# Nanobody variants against a Paenibacillus GIY-YIG nuclease family protein

The target was a GIY-YIG nuclease family protein from Paenibacillus.

Target sequence: MTEKQTRKQLAKQIGQTLRPMGVYQIQNKENGKILLGSSMYLDTIWNRHTFQLKMGSHMNKALQQDWNQYGEEAFTFEVIEQLKPSVETYSTEEELKEYESEIKVLEELWAEKLQPYGDQGYLKAPRVKG

Starting nanobody, numbered sequentially along the chain: QVQLQESGGGLVQAGGSLRLSCTTSGLTSSIFRMSWFRQAPGEEREFVGAIELSDGTTDYADSVKGRFTISRDNAKNTFYLQMNSLKTEDTAVYYCAAESWSPDDPSVVKVYWGQGTQVTVSS

Modelled complex:
């Protein structure tokens, strides 16, 4: 109810400016492990991660554990790929969801390249089924 | 600006239950995560649990998993912490926190805290 209505109201009000969106990594320099992610808001996602890590509330427990052990200065943030739309604004919630789907696909492609699992990272490996 | 107010703390026997409330007011539309923390005397503030507002996903500290549940009443702008099977180790001041996008600078996350409510579990 309210979340959908709020998003539609915001999209209608000002012809919203698209924010930097794409794929990023957080790397632990001490052990080389990475967390790979995607965000519609590349300019804010690091602050969200660092707040949650500083408060002990991060949902990725392996990352939280290493943050507690190695400290903040062991970690770096890097944008790996930015999705650059041909337009500067959006007008509908459906446009935003399409961009979210696109950056999720980009994240999956980068996960195949970087293998951010096990000794290499903080993501849970996808299941391998025969 | 977001205001948070906790309530529902008190004295309870071990094995008992208690429900804490966190009522939100003000500019609440940019809140994206609600959390509960606790702090026992002489200890650091400890994460208890959180709920993501976009999809309702919850997470809990291992020490409370299976005993504590976070829920939401959309109509009242109120978040709850249901605490069951309480142990003396759960004695602490409990705080709710709201993570919100800053209206002035969307690259900044703001966090709003309640004043805390005391929970004392007696044996």
């Amino acid at each position: 109810m309210t979340e959908k209505q709020t998003r539609k109201q915001l999209a209608k009000q000002i012809g919203q400016t698209l924010r930097p969106m794409g794929v990023y990594q957080i790397q632990n320099k001490e052990n080389g492990k990475i967390l790979l992610g995607s965000s519609m808001y590349l300019d804010t996602i690091w602050n969200r991660h660092t707040f949650q890590l500083k408060m002990g509330s991060h949902m990725n427990k392996a990352l939280q554990q290493d943050w507690n052990q190695y400290g903040e200065e062991a970690f770096t943030f890097e944008v790996i790929e930015q999705l650059k739309p041909s337009v500067e604004t959006y007008s509908t919630e459906e446009e935003l969801k399409e961009y979210e789907s696109e950056i999720k696909v980009l994240e999956e492609l980068w996960a195949e390249k970087l293998q951010p699992y096990g000794d290499q990272g903080y993501l849970k490996a996808p299941r391998v089924k025969g | 600006q977001v205001q948070l107010q906790e309530s529902g703390g008190g004295l309870v026997q071990a094995g008992g239950s208690l429900r804490l409330s966190c009522t939100t007011s003000g500019l609440t539309s940019s809140i994206f995560r609600m959390s509960w923390f606790r702090q026992a005397p002489g200890e650091e503030r400890e994460f208890v649990g959180a709920i993501e507002l976009s999809d309702g996903t919850t997470d809990y500290a291992d020490s409370v998993k299976g005993r504590f549940t976070i829920s939401r009443d959309n109509a009242k702008n109120t978040f709850y912490l249901q605490m069951n099977s309480l142990k003396t180790e759960d004695t602490a001041v409990y705080y709710c926190a709201a993570e919100s996008w800053s209206p002035d600078d969307p690259s900044v996350v703001k966090v709003y805290w309640g004043q805390g409510t005391q929970v004392t579990v007696s044996s």

All structures, and all verdicts on whether a change strengthened, weakened or maintained binding, were computed rather than measured.

## 1. Positions 52, 59 and 106

The first variant had tyrosine in place of Glu52 and tryptophan in place of Asp59, both in the nanobody's CDR2, with tyrosine in place of Pro106 in CDR3. It underperformed the starting design in silico. Neither molecule could be placed reliably on the target, so contacts could not explain the difference. The starting design remained the parent.

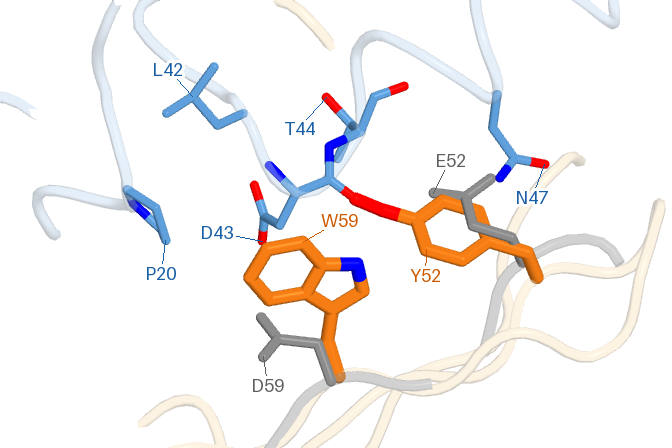
Tyrosine in place of Glu52 and tryptophan in place of Asp59 near target Pro20, Leu42, Asp43, Thr44 and Asn47, with the parent overlaid on the variant's pose (old side chains gray, new ones orange, target residues blue). Only one of the repeated predictions is pictured each time, with dashes for its possible hydrogen bonds; the text goes by what most predictions agree on, which may be fewer bonds.

## 2. Positions 99 and 107

Phenylalanine in place of Glu99 and tryptophan in place of Ser107, both in CDR3, were together predicted to diminish binding. The binding mode was still uncertain, leaving no structural explanation for the result. Both aromatic residues were discarded.

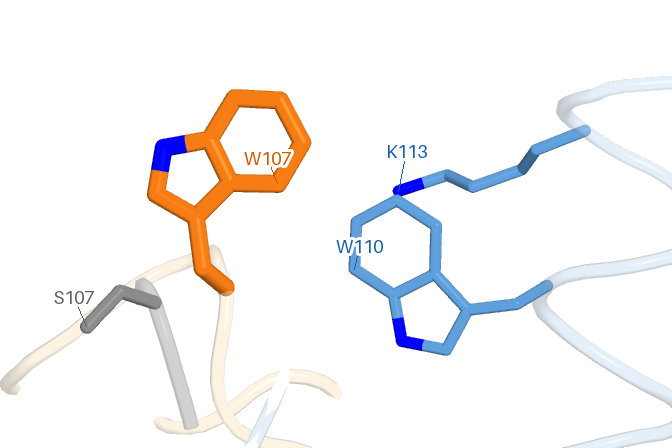
Tryptophan in place of Ser107 near target Trp110 and Lys113, with the parent overlaid on the variant's pose.

## 3. Position 105

With threonine in place of Asp105 in CDR3, predicted affinity rose. The nanobody now adopted a credible pose, although Thr105 itself made no persistent contact with the target. Any benefit was probably indirect, perhaps through the loop's shape or charge in this sequence context. This variant became the parent.

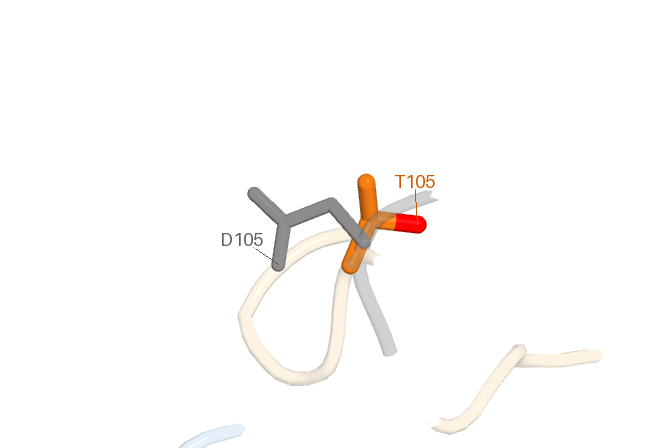
Threonine in place of Asp105, with no target residue near enough to be shown.

## 4. Position 59

Glutamate in place of Asp59 in CDR2 was predicted to be strongly deleterious. In the parent, Asp59 lay against target Met59 and formed a salt bridge with target Lys61, whereas the variant had no dependable pose. Glutamate keeps the charge but is one methylene longer, which suggested that this site needed the right reach as well as an acidic group. Asp59 was retained.

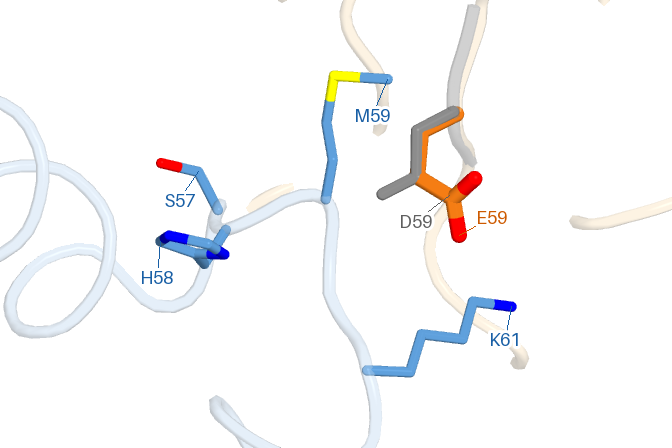
Glutamate in place of Asp59 beside target Ser57, His58, Met59 and Lys61.

## 5. Positions 31, 57 and 106

This variant combined aspartate in place of Ile31 (CDR1), serine in place of Thr57 (CDR2) and serine in place of Pro106 (CDR3). It outperformed the parent in silico.

The new side chains did little directly. Asp31 grazed target Tyr41, where Ile31 had made no lasting contact. Ser57 only brushed target Met59, against which Thr57 had rested, and Ser106 gave up the proline's contacts with target Arg19 and Asp43.

Elsewhere, framework Phe37 settled against target Ser57, and CDR3 Pro103 against target Arg19 and Tyr41. Nanobody Arg33 lost its packing with target Gln52 and Ser57, as did nanobody Glu52 with target Met59. The gain may have reflected this reseating of the interface, but no single change could be credited. All three were carried forward.

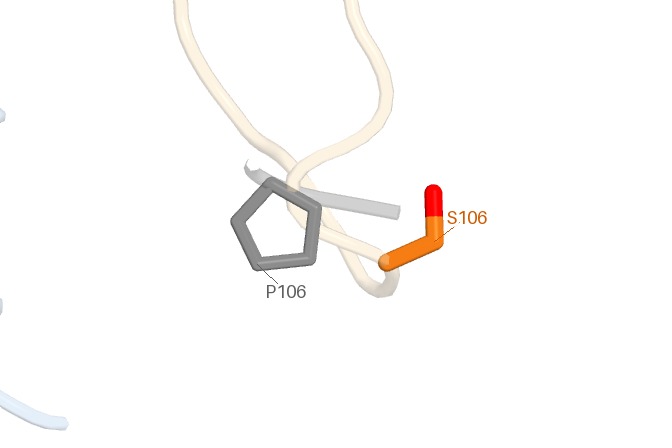
Serine in place of Pro106, with the parent overlaid on the variant's pose and no target residue near enough to be shown.

## 6. Position 101

Predicted affinity fell with glutamate in place of Trp101 in CDR3. The tryptophan had lain against Arg48 and Phe51 on a target helix. Glutamate stayed against Arg48, formed a salt bridge with it and reached target Tyr41, but it lost Phe51. Nanobody Pro103 also parted from target Arg19. An ion pair apparently could not replace the broad indole ring, which suits both an aromatic neighbor and the flat face of an arginine. The parent was unchanged.

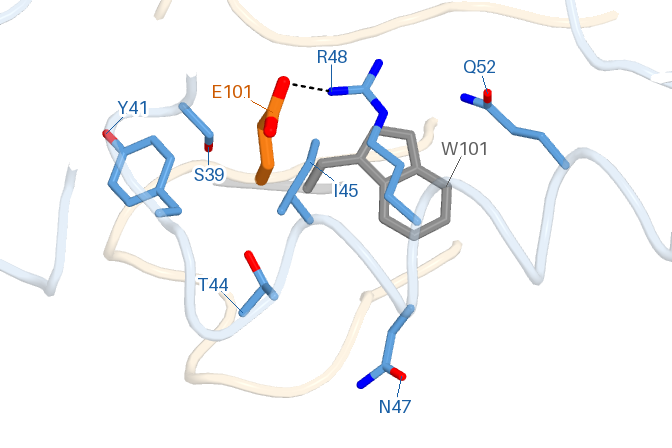
Glutamate in place of Trp101 among target residues including Tyr41, Thr44, Asn47, Arg48 and Gln52.

## 7. Positions 105 and 107

Aspartate in place of Thr105, restoring the original residue, and aspartate in place of Ser107 were jointly predicted to boost binding. Neither residue at CDR3 position 105 held a steady contact with the target. At position 107, the serine's hydrogen bond to target Arg19 became a salt bridge. That charge pairing was a plausible contributor, although it was not tested alone. The result also showed that threonine was not required at position 105 in this background. Both changes passed into the new parent.

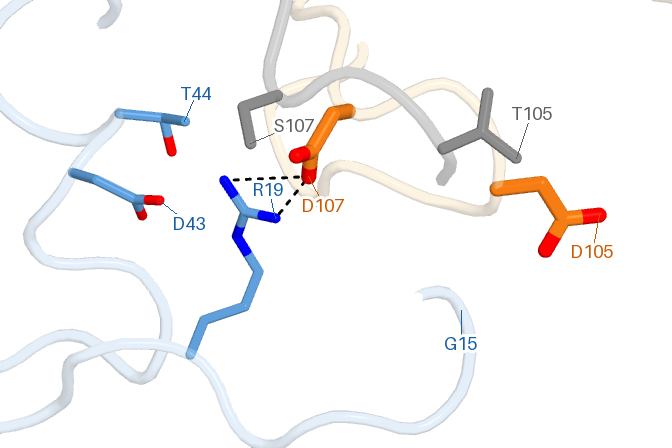
Aspartate in place of both Thr105 and Ser107, shown with target Gly15, Arg19, Asp43 and Thr44.

## 8. Position 101

Glutamate in place of Trp101 was tested in the updated parent, and it underperformed by a wide margin in silico. Here Trp101 had nestled against target Asn47, Arg48 and Phe51 while its backbone hydrogen-bonded to target Thr44. Glutamate preserved only the packing with Arg48, without a salt bridge. Nanobody Val109 picked up contacts with target Asn47 and Arg48, which evidently did not compensate. The two tests pointed to Trp101 as a central anchor, and it was kept.

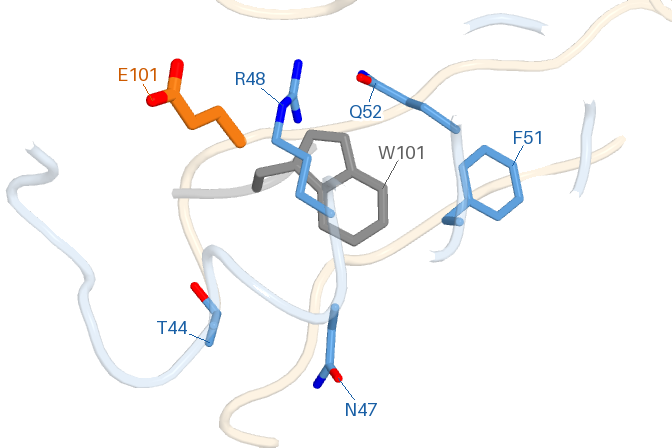
Glutamate in place of Trp101 facing target Thr44, Asn47, Arg48, Phe51 and Gln52.

## 9. Position 102

Arginine in place of Ser102 in CDR3 was predicted to be neutral. Serine had rested against target Tyr41. Arginine kept that contact, hydrogen-bonded to target Tyr41 and Tyr90, and formed a salt bridge with target Glu93. The added interactions did not account for the flat result, though the cost of desolvating and ordering a long, charged side chain may have offset them. The change was not adopted.

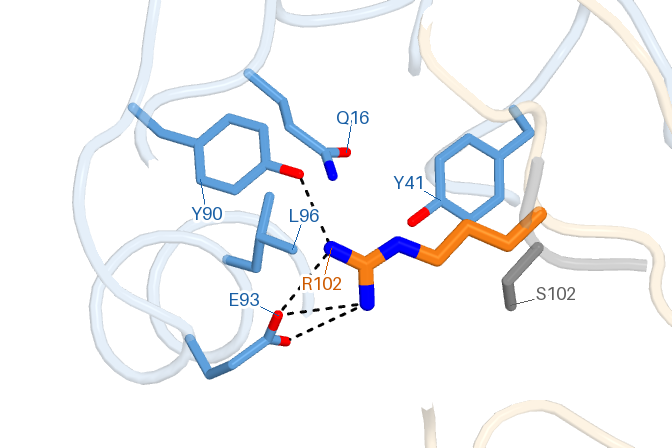
Arginine in place of Ser102 near target Gln16, Tyr41, Tyr90, Glu93 and Leu96.

## 10. Position 111

With lysine in place of Val111 in CDR3, predicted affinity fell sharply. Valine had made a hydrophobic contact with target Phe51, and the lysine variant could not be positioned with any certainty. A compact, nonpolar side chain probably fitted beside this ring better than a long one whose charge needs water or an acidic partner. Val111 stayed.

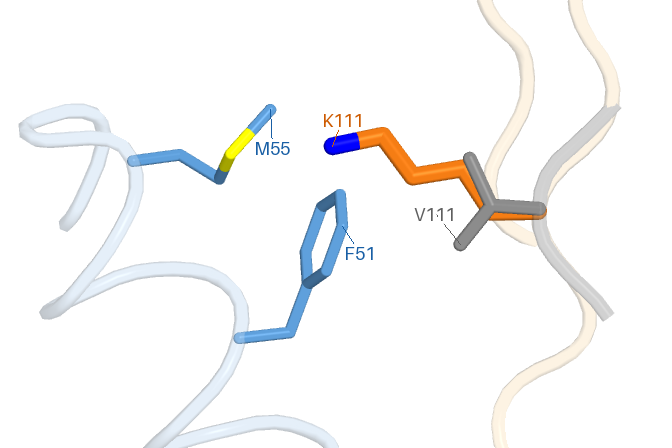
Lysine in place of Val111 near target Phe51 and Met55, with the variant overlaid on the parent's pose.

## 11. Positions 33 and 103

Aspartate in place of Arg33 (CDR1), together with tyrosine in place of Pro103 (CDR3), was predicted to diminish binding greatly. Arg33 had hydrogen-bonded to target Gln52 and to the backbone of target Ser57, while Pro103 had fitted against target Arg19, Tyr41 and Thr44. The variant lacked a well-defined binding mode. Aspartate has neither the reach nor the hydrogen-bond donors of arginine, and tyrosine adds bulk while removing proline's backbone constraint. Either could have been responsible, and neither was kept.

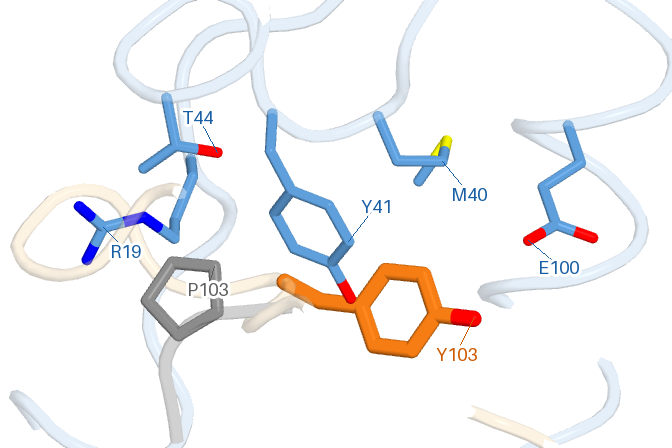
Tyrosine in place of Pro103 near target Arg19, Met40, Tyr41, Thr44 and Glu100, with the variant overlaid on the parent's pose.

## 12. Positions 31, 52 and 59

The next variant carried valine in place of Asp31 in CDR1, and tyrosine in place of both Glu52 and Asp59 in CDR2. It underperformed severely in silico. In the parent, Asp31 and Glu52 had formed salt bridges with target Arg48, and Asp59 had paired with target Lys61 while touching target Met59. No trustworthy pose survived the changes. Removing the acidic partners of these basic residues was a likely cause, although the individual contributions could not be separated. The parent was retained.

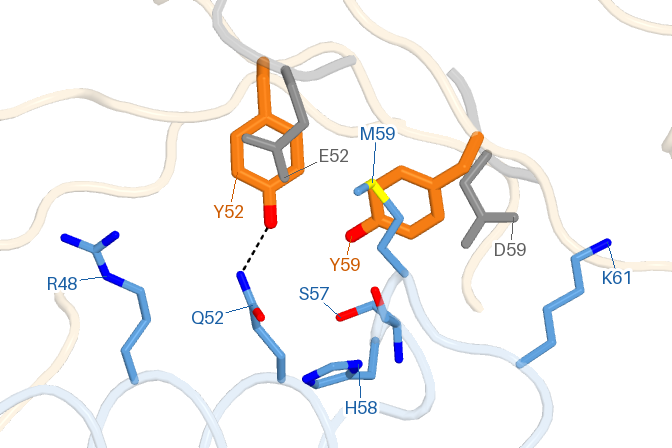
Tyrosine in place of both Glu52 and Asp59, shown with target residues including Arg48, Gln52, Met59 and Lys61.

## 13. Position 110

Glycine in place of Lys110 in CDR3 was predicted to be beneficial. Neither residue engaged the target consistently. Framework Trp113 gained a contact with target Phe51, while the salt bridge between nanobody Asp107 and target Arg19 disappeared. Glycine may have let the end of CDR3 relax toward Phe51, or removing a positive charge may have helped near a basic target surface. The Asp107 salt bridge appeared dispensable, and this variant became the parent.

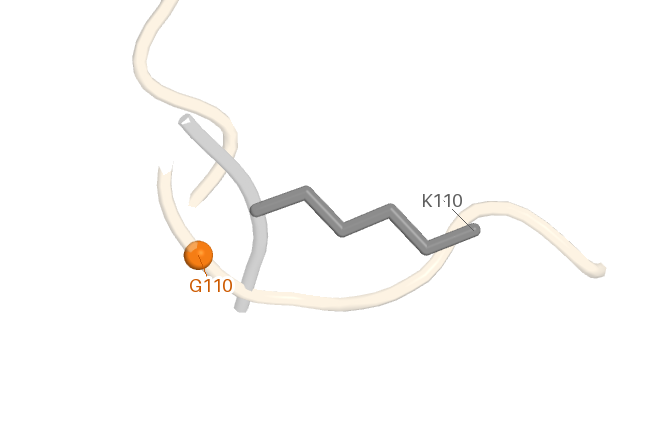
Glycine in place of Lys110, with no target residue near enough to be shown.

## 14. Positions 103 and 111

Predicted affinity fell steeply with tryptophan in place of both Pro103 and Val111 in CDR3. The proline had sat against target Arg19 and Tyr41 and the valine against target Phe51, but the variant's placement was unresolved. Tryptophan is hydrophobic yet much larger than either residue, so crowding or a distorted loop was a reasonable explanation. The loss could not be assigned to one position, and both changes were dropped.

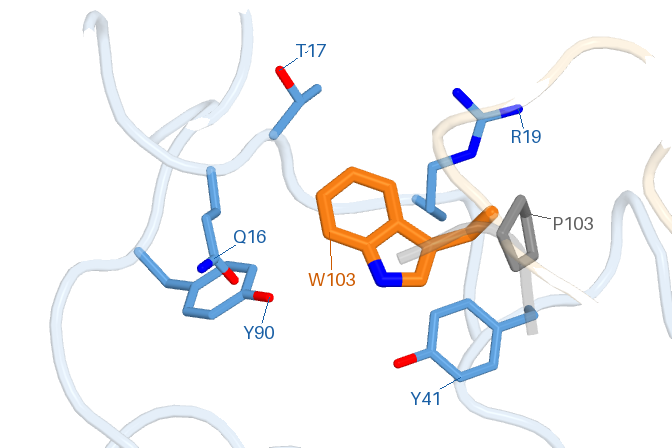
Tryptophan in place of Pro103 near target Gln16, Thr17, Arg19, Tyr41 and Tyr90.

## 15. Position 104

Tyrosine in place of Asp104 in CDR3 left predicted affinity essentially unchanged. Aspartate had only skimmed target Tyr90. Tyrosine lay against target Leu18, Arg19, Met40, Tyr41, Tyr90 and Leu96, and hydrogen-bonded to the backbone of Arg19 and Met40. Nanobody Trp101 also gained a contact with target Tyr41. The contacts did not explain why this larger footprint brought no advantage, and the change was not carried forward.

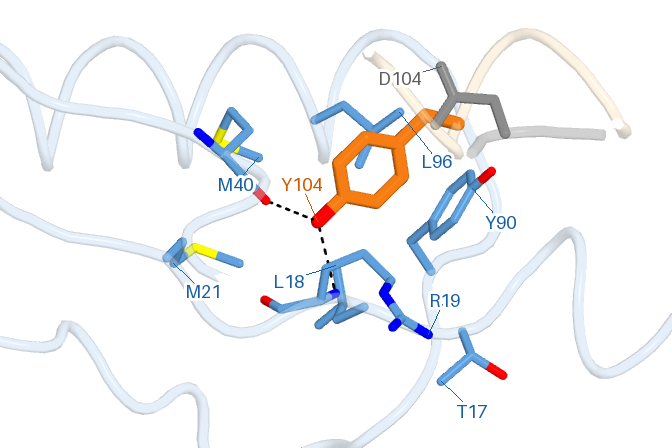
Tyrosine in place of Asp104 among target residues including Leu18, Arg19, Met40, Tyr90 and Leu96.

## Final design and predicted target preferences

The best design was variant 13, which far outperformed the starting nanobody in silico and had a confidently modelled interface. It differed from the start by Asp31, Ser57, Ser106, Asp107 and Gly110. None of these was among its main contacts, suggesting that they mostly helped present residues already in place.

Final nanobody: QVQLQESGGGLVQAGGSLRLSCTTSGLTSSDFRMSWFRQAPGEEREFVGAIELSDGSTDYADSVKGRFTISRDNAKNTFYLQMNSLKTEDTAVYYCAAESWSPDDSDVVGVYWGQGTQVTVSS

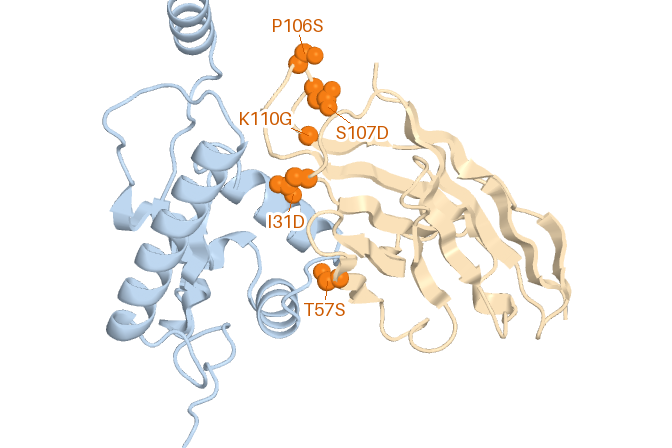
The final complex, with the target in pale blue, the nanobody in pale orange and side chains that differ from the start as orange spheres.

The predictions favored hydrophobic coverage of the target helix bearing Phe51. Nanobody Trp101 supplied a large aromatic surface against target Asn47, Arg48 and Phe51, and Val111 a small nonpolar one against Phe51. Framework Trp113, Phe37 and Phe47 extended the coverage over target Met55, Gly56 and Ser57. On the target's loops, compact Ser102 and Pro103 met Tyr41, Pro103 also met Arg19, and Val109 rested on Thr44.

Around this core, the models favored well-placed polar groups: nanobody Glu52 opposite target Arg48, and the short Asp59 opposite target Lys61. Nanobody Arg33 and Glu99 hydrogen-bonded to target Gln52, with Arg33 also reaching the backbone of target Ser57. Away from direct contact, glycine was preferred to lysine at position 110.

The predictions argued against glutamate at nanobody position 101, lysine at 111 and a longer acid at 59. Combinations that put large aromatics at 103 or replaced the CDR2 acids also fared poorly. Extra contacts from positions 102 and 104 brought no predicted gain, so the models favored preserving the Phe51 core and its polar rim over enlarging the interface.